# Helix by helix: a computational study of a binder for a DUF2294 family protein

The target is a DUF2294 family protein from Anaerolineales bacterium.

Target sequence: MGDELVLADDVLTAVAADVLSAWQRNHGTENGRAHTVVGPEEIVVVIEDAFSRGELALAAQQPDDPLFARYVQQLLQHVCTEQRARLAVATGRPVVSTGVTTDPAAGWAICFFKLGKR

Starting binder sequence: MTEKELKKILLFAVELVKERAEKYGKSQEEVLKENKGSPYAETLKFRIKNFIKGLAESEEEIEEYIKEFLEFLKENFKEIYELIN

Predicted complex (target, then binder):
């Protein structure tokens, strides 16, 4: 069992649900589904079908639009930051960094959390 | 903000209204009329503000850009202006 992160399935499900709910609330949609992937010191939450039809329509009309890309990245970063405290409680480890990536064409929004030592 | 940026923010707002209209089987005009003072209007305003934040470097710029956009709306799409202001 070393220093590797081990979490119960119900904790993983709750983390995914909480991140998804925060995304939907800040995004103003009910779209999406999420799951959690756990590494030795990492938690990754993947949100699928993350974008609304209106957002996909906007993205399709102007695929190289930096404003839309900044909007989605800023929104997801806010979501990840908002969730740091909950993850620290759920895992018993501090969240030492966060990262985000999105692929609107593929419908993904991904939150990355790096955990520190207990 | 440039006129190109203002038009892009307007396009975002219009696409969100279209989205709502499609979801509830209503015309865009019906969405705009029926939702004055509603939670949808607050959500639309919130999403527009977040979109504008992508242009800004500070909280002061965000407020200034929102003001510029509202003036642009008043002249270019009064019904959305009335819905979110």
């Amino acid at each position: 069992m070393g220093d590797e992160l081990v979490l119960a399935d119900d904790v993983l499900t709750a983390v995914a649900a909480d991140v998804l709910s925060a995304w939907q609330r800040n995004h103003g949609t009910e779209n999406g589904r999420a799951h959690t992937v756990v590494g030795p010191e990492e938690i990754v939450v993947v949100i699928e079908d993350a974008f609304s039809r209106g957002e996909l329509a906007l993205a399709a009309q102007q695929p190289d639009d930096p404003l839309f890309a900044r909007y989605v990245q800023q929104l997801l970063q806010h979501v990840c930051t908002e969730q740091r405290a909950r993850l620290a409680v759920a895992t018993g480890r501090p969240v030492v960094s966060t990262g985000v990536t999105t692929d609107p064409a593929a419908g993904w929004a991904i939150c990355f959390f790096k955990l520190g030592k207990r | 903000m440039t006129e190109k940026e203002l038009k892009k923010i307007l396009l975002f707002a219009v696409e969100l209204v279209k989205e709502r209209a499609e979801k509830y089987g209503k015309s865009q005009e019906e969405v705009l009329k029926e939702n004055k003072g509603s939670p949808y209007a607050e959500t639309l305003k919130f999403r527009i503000k977040n979109f504008i934040k992508g242009l800004a470097e500070s909280e002061e710029e965000i407020e200034e850009y929102i003001k510029e956009f509202l003036e642009f709306l008043k002249e270019n799409f009064k019904e959305i202006y009335e819905l979110i202001n």

Every structure and every binding effect described here was computed, not measured, so whether any of these designs really binds is unknown.

## The charged edge of helix 1

The first variant, K8A/E22K, changed two residues on helix 1 of the starting design, which served as the best design so far. The predicted outcome of K8A/E22K was a plain loss of binding to the target, and the starting design was kept. Before the changes, the binder's K8 formed a salt bridge with target D65, hydrogen-bonded to target Q62, and rested against Q62, D65 and L67. The binder's E22 formed a salt bridge with target R53. The variant had no pose the model trusted, so its own contacts cannot be read. A likely reason is charge: alanine cannot pair with D65, and lysine sets a positive charge against the positive R53. The changes came together, so the loss cannot be divided between them.

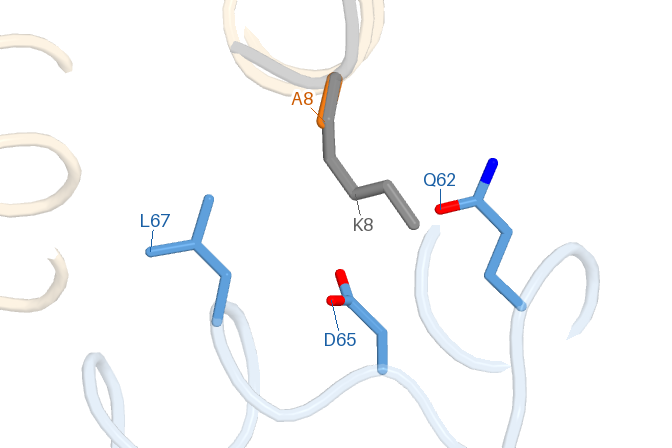
Binder K8A, with the old side chain in gray, the new one in orange and target residues Q62, D65 and L67 in blue, the variant laid onto the earlier design's pose. Only one of the repeated predictions is pictured each time, with dashes for its possible hydrogen bonds; the text goes by what most predictions agree on, which may be fewer bonds.

The next variant, E15Q/K53S, changed the middle of helix 1 and a position on helix 3. Against the best design so far, E15Q/K53S was predicted to lose on binding, by a plain margin, and was not carried forward. The binder's E15 had hydrogen-bonded to target Q61 and leaned on target G54, while K53 had only a slight contact with target Q74. Again the modelled pose was too uncertain to show what replaced them. Glutamine is about as long as glutamate but has no charge, which may matter here. Even so, neither Q61 nor G54 is charged, so the contacts do not explain the result.

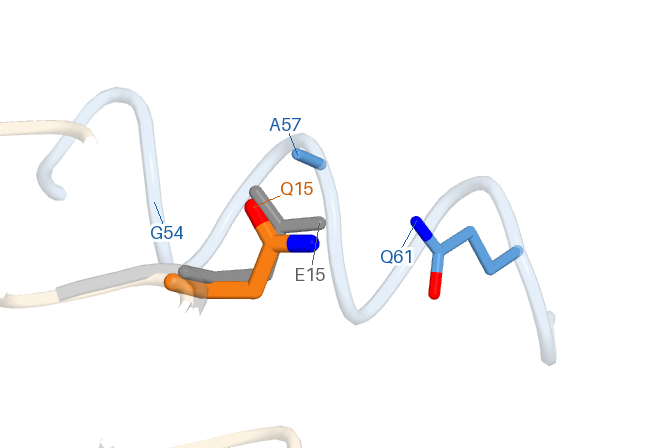
Binder E15Q beside target residues G54, A57 and Q61.

## The hydrophobic patch under helix 3

The variant F51L/F72Y changed one residue on helix 3 and one on helix 4. It was set against the best design so far, and its predicted binding to the target was superior, by a plain margin. It became the new best design so far. The binder's F51 had packed against target L58, L67, F68 and Y71; L51 kept all of these except F68. Position 72 had no lasting contact with the target before or after. Nearby, the binder's F12 gained contact with target G54 and E55, and L11 moved from target L58 to A57. In exchange, K8 lost its packing on target Q62, and E15 lost its packing on G54. This mixture of gains and losses does not explain the predicted improvement.

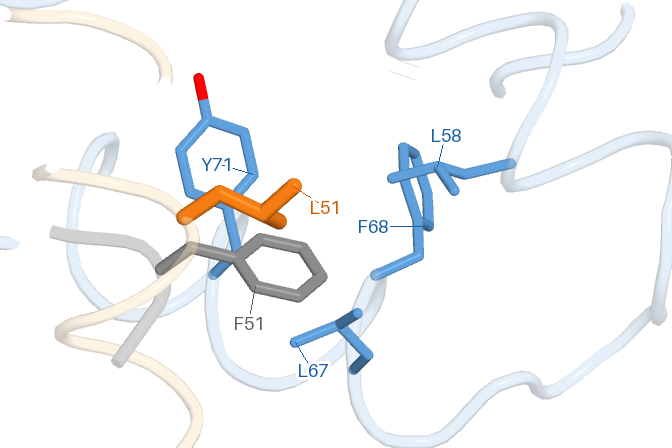
Binder F51L beside target residues L58, L67, F68 and Y71.

The variant F12V/E19V placed valine at two positions on helix 1. Incorporating F12V/E19V was predicted to reduce affinity, and by a large amount, so the best design so far was unchanged. The binder's F12 had been packed against target G54, E55 and L58. E19 had hydrogen-bonded to the backbone of target R53 and rested on that residue. No reliable pose was found for the variant. Valine is much smaller than phenylalanine and, unlike glutamate, has no polar group for a hydrogen bond, so both positions probably gave something up. Their shares cannot be separated.

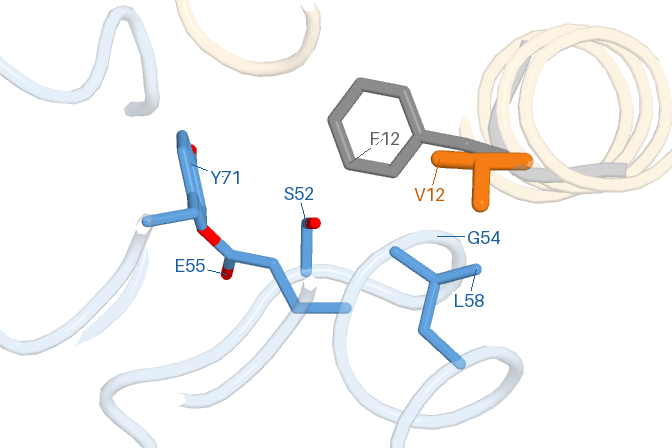
Binder F12V beside target residues S52, G54, E55, L58 and Y71, the variant laid onto the earlier design's pose.

The variant L51Y/G54A changed two neighboring positions on helix 3. Applied to this binder, L51Y/G54A was predicted to be beneficial for binding the target, with a large effect, and it became the best design so far. The binder's Y51 kept the contacts of L51 with target L58, L67 and Y71 and added F68. At position 54, the binder's backbone kept its hydrogen bond to target R70, and the new alanine side chain also packed on R70 and Y71. L11 returned to target L58 and reached Q62, while F12 exchanged G54 and E55 for Y71. The larger, aromatic tyrosine and the added methyl group probably covered more of this patch, though the two effects were not tested apart.

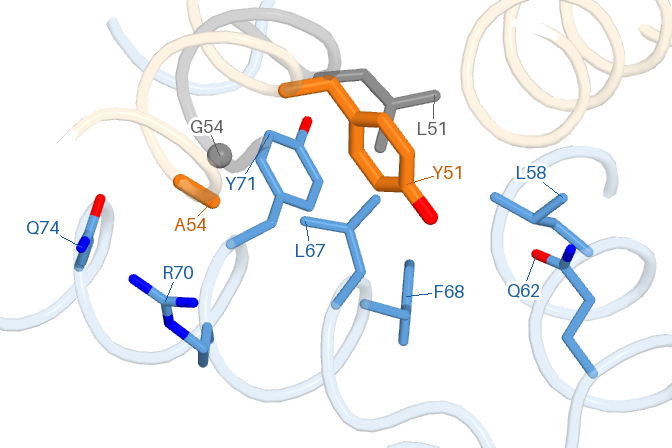
Binder L51Y and G54A beside target residues L58, Q62, L67, F68, R70, Y71 and Q74.

## Where helix 1 and helix 3 meet the target

The variant E15D/L16A changed two adjacent positions on helix 1. The predicted outcome of E15D/L16A was a loss of binding to the target, and a large one, so it was set aside. In the best design so far, the binder's E15 packed on target G54 and L58 and hydrogen-bonded to Q61. D15 merely grazed G54 and L58. L16 had lightly touched target S52, and A16 did not. The binder's K23 gained a salt bridge with target E30 and F46 reached L75, but K8 lost its packing on D65 and L67, and L11 came away from L58. Aspartate keeps the negative charge on a shorter side chain, so reach may be the problem, although L16A could have contributed.

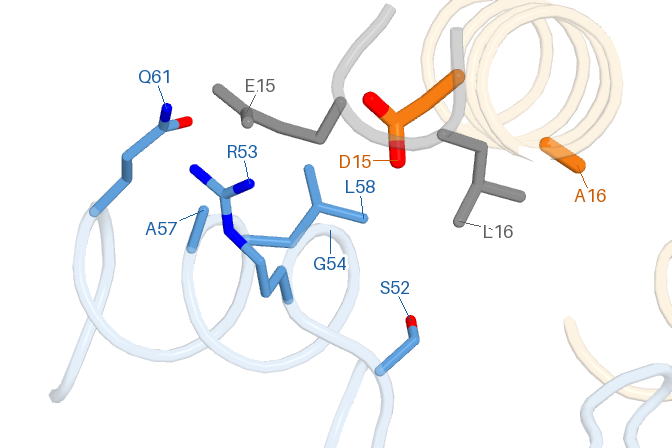
Binder E15D and L16A beside target residues S52, R53, G54, A57, L58 and Q61.

The variant F12W/A54W placed tryptophan on both helix 1 and helix 3. Against the best design so far, F12W/A54W was predicted to lose on binding, by a wide margin, and was dropped. The binder's F12 had packed on target L58 and Y71. A54 had packed on target R70 and Y71, with its backbone hydrogen-bonded to R70. The variant's pose could not be trusted. Tryptophan is bulkier than phenylalanine and far bulkier than alanine, so crowding is a reasonable inference, but which position suffered more is unknown.

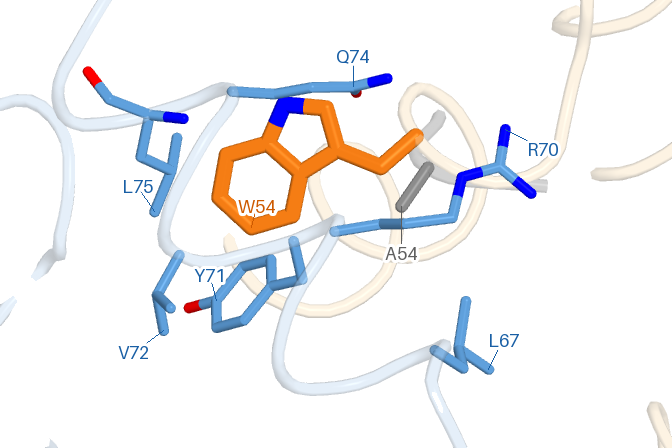
Binder A54W beside target residues L67, R70, Y71, V72, Q74 and L75, the variant laid onto the earlier design's pose.

The variant K8T/E15H changed two positions on helix 1. It was set against the best design so far, and its predicted binding to the target was far inferior; the earlier design stayed. The new residues were not idle. The binder's T8 hydrogen-bonded to target D65 and still packed on L67, while H15 kept the hydrogen bond to Q61 and touched G54, A57 and L58. Around them, however, L11 lost target L58 and Q62, and E22 lost its packing on R53. One likely cost is that uncharged threonine cannot form the salt bridge K8 had with D65. The variant also shows that keeping local contacts at position 15 was not enough to preserve predicted binding.

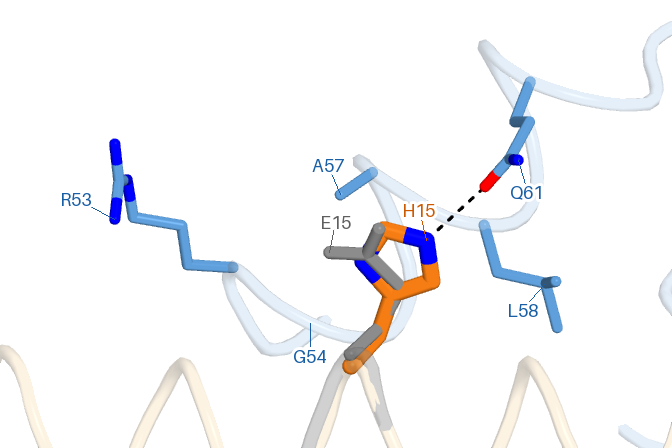
Binder E15H beside target residues R53, G54, A57, L58 and Q61.

The variant K8H/R47T changed one charged residue on helix 1 and one on helix 3. Incorporating K8H/R47T was predicted to reduce affinity substantially, so neither change was carried forward. The binder's K8 had its salt bridge with target D65 and packed on D65 and L67. R47 had a salt bridge with target E55, hydrogen bonds to S52 and to the backbone of H27, and packing on G28. The model gave no dependable pose for the variant. Threonine is short and uncharged, so it probably could not stand in for R47 opposite E55. The histidine at position 8 may have added to the loss.

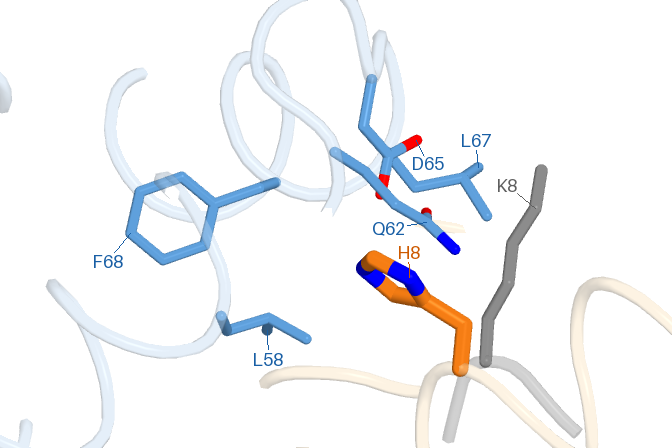
Binder K8H beside target residues L58, Q62, D65, L67 and F68.

## From the edge of the interface to its center

The variant K4E/K53R changed one position on helix 1 and one on helix 3. Applied to this binder, K4E/K53R was predicted to be beneficial for binding the target, by a plain margin, and it became the new best design so far. The contacts offer almost no explanation. Position 4 had no lasting contact with the target either as lysine or as glutamate. At position 53, arginine made the same slight contact with target Q74 that lysine had made, and both are positively charged. The only other difference was that the binder's R47 lost its packing on target G28. The cause of the improvement remains open.

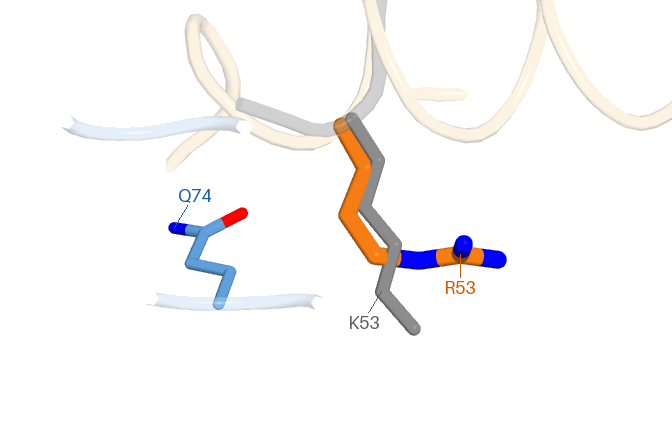
Binder K53R beside target residue Q74.

The variant F46K/Y51L changed two positions on helix 3. The predicted outcome of F46K/Y51L was a plain loss of binding to the target, and the best design so far was kept. The binder's F46 had packed on target N26, while K46 only skimmed R25 and N26. L51 held target L58, L67 and Y71 but lost F68. Neighbors shifted too: L11 left target L58 and Q62 for A57, F12 gained G54 and E55, and E15 lost G54. Much of this reversed what had appeared with L51Y/G54A. Leucine lacks the aromatic ring of tyrosine, which probably weakened the fit to the patch, but F46K may also have contributed.

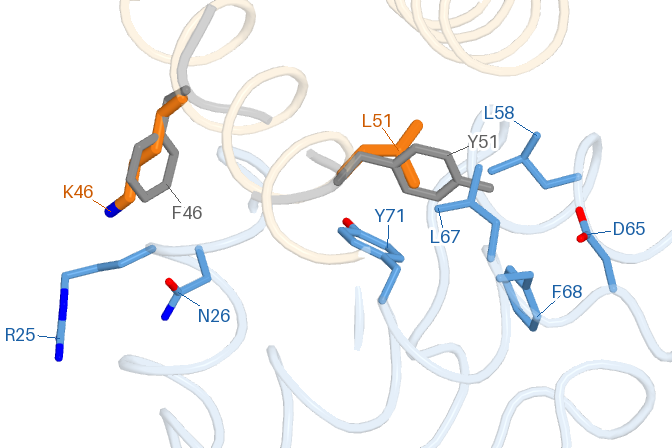
Binder Y51L and F46K beside target residues R25, N26, L58, D65, L67, F68 and Y71.

The variant E15N/T43N placed asparagine on helix 1 and on helix 3. Against the best design so far, E15N/T43N was predicted to lose on binding, by a large margin, and it went no further. The binder's E15 had packed on target G54 and L58 and hydrogen-bonded to Q61; N15 kept only a faint touch on L58. T43, which had lightly touched target G28, became N43 with a hydrogen bond to the backbone of R25. The backbone at A54 also gained a hydrogen bond to Q74. Against these gains, E22 lost its salt bridge with target R53 and L11 lost Q62. Asparagine is shorter than glutamate and uncharged, a likely handicap at position 15.

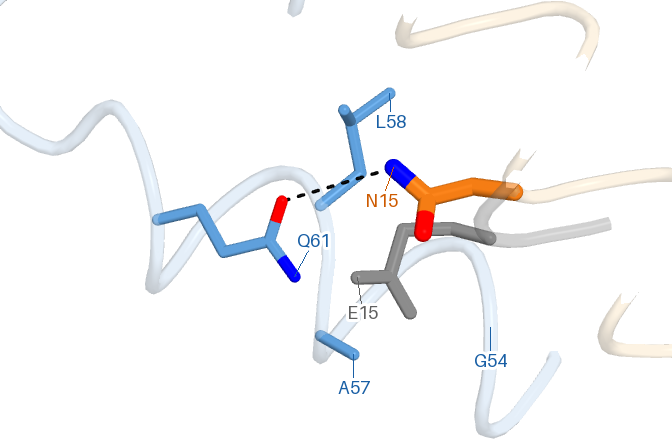
Binder E15N beside target residues G54, A57, L58 and Q61.

The variant E15D/E22Q changed two acidic positions on helix 1. It was set against the best design so far, and its predicted binding to the target was far inferior, so it was not kept. The binder's E15 had held target G54, L58 and Q61, and E22 had held R53 through a salt bridge. With no trustworthy pose, the replacement contacts are unknown. Glutamine is close to glutamate in size but cannot form a salt bridge with R53, which probably accounts for part of the loss. The shorter aspartate at position 15 may account for some as well.

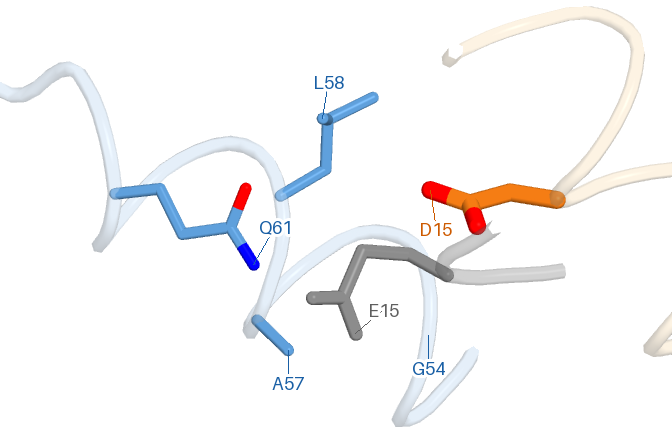
Binder E15D beside target residues G54, A57, L58 and Q61.

The variant L11E/E22R changed two positions on helix 1. Incorporating L11E/E22R was predicted to reduce affinity by a large amount, and the best design so far stood. The binder's L11 had packed on target L58, Q61 and Q62, but E11 only brushed Q62. R22 lost the salt bridge with target R53 and lightly touched G54 instead. New contacts formed elsewhere: F46 reached target L75, R47 hydrogen-bonded to Y71, and the backbone at A54 hydrogen-bonded to Q74. Yet E15 lost its hydrogen bond to Q61, R47 lost the one to S52, and Y51 came off L58. A charged side chain is a poor match for greasy L58, and an arginine would repel R53; either or both could explain the result.

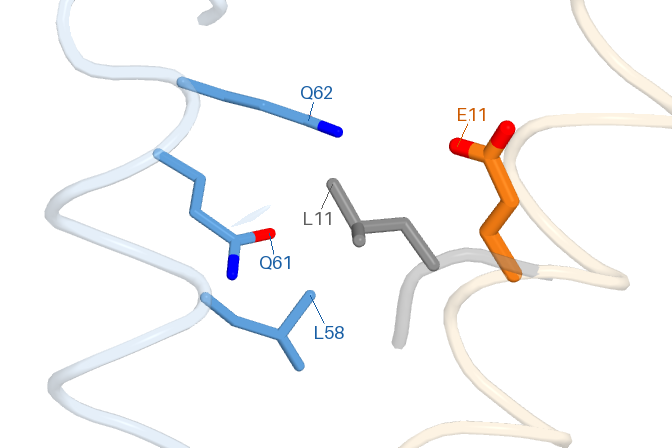
Binder L11E beside target residues L58, Q61 and Q62.

## The helix 3 contacts around N26, G28 and Y71

The variant N50Q/A54G changed two positions on helix 3. Applied to this binder, N50Q/A54G was predicted to be detrimental to binding the target, with a large effect, and was left behind. The binder's N50 had hydrogen-bonded to the backbone of target N26 and packed on Y71. A54 had packed on target R70 and Y71. The variant's pose was too uncertain to interpret. Glycine has no side chain to cover R70 and Y71, and glutamine is longer than asparagine, so a change in size may have hurt at either position. The pair does not show which.

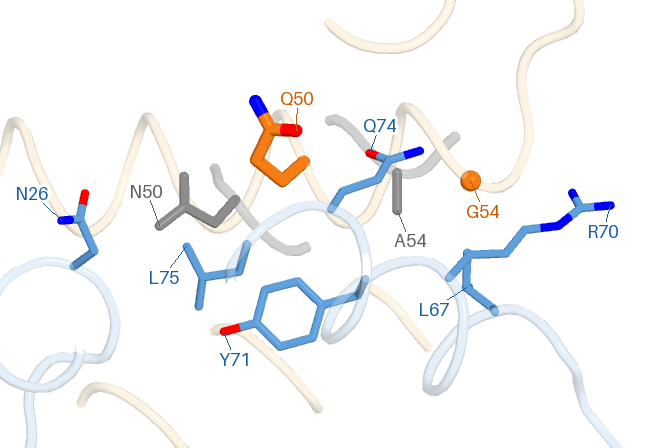
Binder A54G and N50Q beside target residues N26, L67, R70, Y71, Q74 and L75.

The variant E15S/E22D changed two positions on helix 1. The predicted outcome of E15S/E22D was a large loss of binding to the target, and the best design so far remained. The binder's S15 gave only a glancing contact with target L58, in place of E15's packing on G54 and L58 and its hydrogen bond to Q61. D22 kept the negative charge of E22 but had no steady contact with target R53 or anything else. R47 also lost its hydrogen bond to S52, and Y51 lost L58. Both new side chains are shorter than glutamate, so lack of reach is a plausible shared cause.

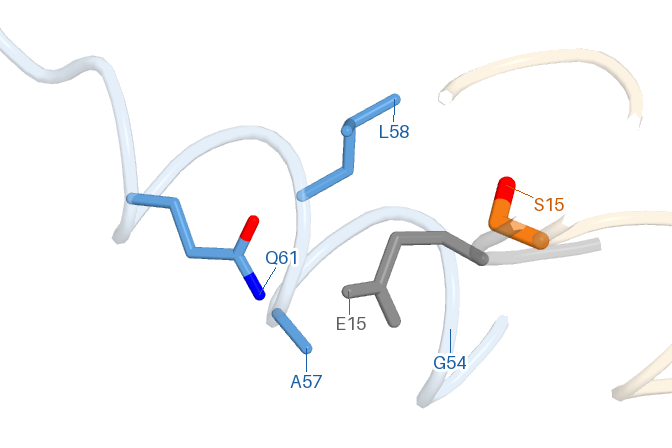
Binder E15S beside target residues G54, A57, L58 and Q61.

The variant T43N/F77H changed one position on helix 3 and one in a loop. Against the best design so far, T43N/F77H was predicted to win on binding, by a plain margin, and it was carried forward as the new best. The binder's T43 had only a light contact with target G28, whereas N43 hydrogen-bonded to the backbone of G28. R47 also regained its packing on G28. Position 77 had no lasting contact with the target before or after. The polar, slightly longer asparagine probably helped by making that hydrogen bond, though F77H was not tested alone. Since T43N was also present in E15N/T43N, the earlier loss more likely came from E15N.

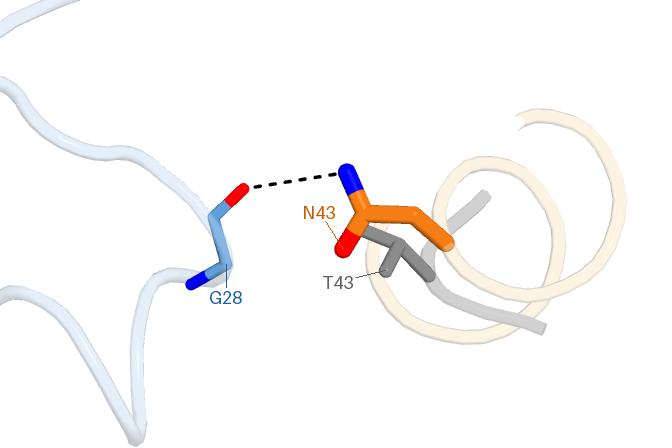
Binder T43N beside target residue G28.

The variant F12M/Y51R changed one aromatic residue on helix 1 and one on helix 3. It was set against the best design so far, and its predicted binding to the target was far inferior; neither change was kept. The binder's F12 had packed on target L58 and Y71, and Y51 on L58, L67, F68 and Y71. The model did not settle on a pose for the variant. Arginine brings a positive charge to a mostly hydrophobic patch, a likely penalty. Methionine is hydrophobic but not aromatic, and its share of the loss is unknown.

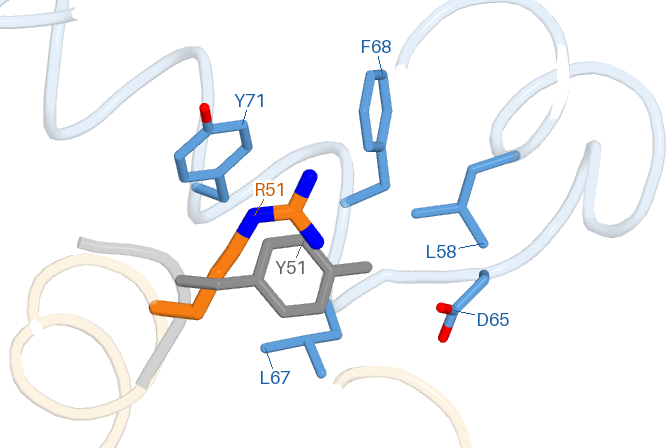
Binder Y51R beside target residues L58, D65, L67, F68 and Y71, the variant laid onto the earlier design's pose.

The variant E5D/E15N changed two positions on helix 1. Incorporating E5D/E15N was predicted to reduce affinity by a large amount, so the best design so far was unchanged. Position 5 had no steady contact with the target as either residue. The binder's N15 barely grazed target L58 and Q61, where E15 had packed on G54 and L58 and hydrogen-bonded to Q61. K23 gained a salt bridge with target E30, and R47 gained a hydrogen bond to the backbone of H27. Meanwhile, N43 switched its hydrogen bond from the backbone of G28 to that of R25, L11 lost Q62, and E19 lost its packing on G54. The shorter, uncharged asparagine at position 15 is the likelier cause, since position 5 does not touch the target.

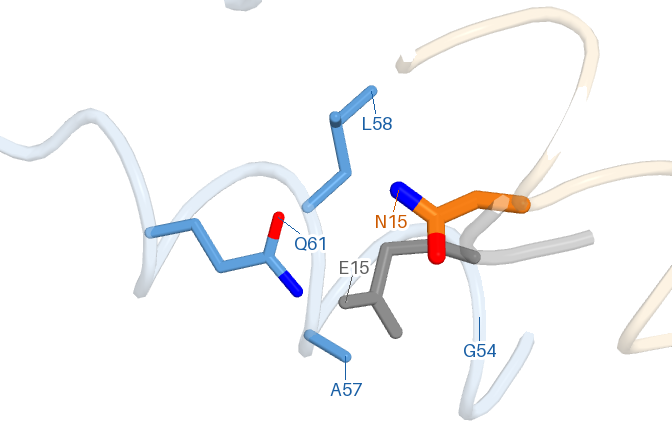
Binder E15N beside target residues G54, A57, L58 and Q61.

## The finished interface

The overall best design was the one carrying T43N/F77H on top of the earlier accepted changes. Relative to the starting design, it has K4E, T43N, F51Y, K53R, G54A, F72Y and F77H, and its predicted binding is far better.

Final binder sequence: MTEEELKKILLFAVELVKERAEKYGKSQEEVLKENKGSPYAENLKFRIKNYIRALAESEEEIEEYIKEFLEYLKENHKEIYELIN

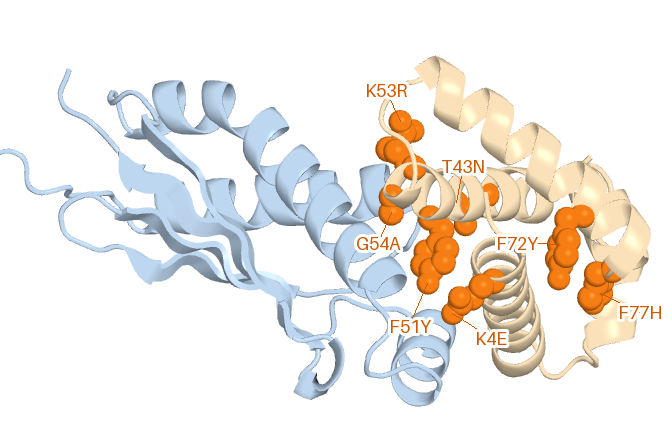
The whole final complex, with the target in pale blue, the binder in pale orange and the side chains that differ from the starting design as orange spheres.

## What this target wants from a binder

The predictions favor a helix 1 that pairs its charges with the target's. Position 8 favors lysine, opposite target D65; alanine, threonine and histidine all appeared in losing variants. Position 22 favors glutamate, opposite target R53. Lysine and arginine have the wrong charge, glutamine has none, and aspartate appears too short. Position 15 also favors glutamate: glutamine, aspartate, histidine, asparagine and serine all came with losses. Its contacts do not fully explain this, because histidine kept them and still lost.

Between those charges, the predictions favor hydrophobic side chains at positions 11 and 12. Leucine at 11 suits target L58, and glutamate there was a poor exchange. Phenylalanine at 12 outlasted valine, tryptophan and methionine, always in paired changes.

On helix 3, position 51 favors tyrosine against target L58, L67, F68 and Y71. Leucine was tolerated in an earlier design, but returning to it later came with a loss, and arginine is best avoided. Position 54 favors alanine, with glycine seemingly too small and tryptophan too large. Asparagine at 43 and 50 suits the target's backbone at G28 and N26, and arginine at 47 suits target E55. Phenylalanine at 46 looks preferable to lysine.

Nearly all of these changes were made in pairs, so each preference is an inference, not an isolated result. The improvement with K4E/K53R also shows that a predicted gain can come without any visible new contact.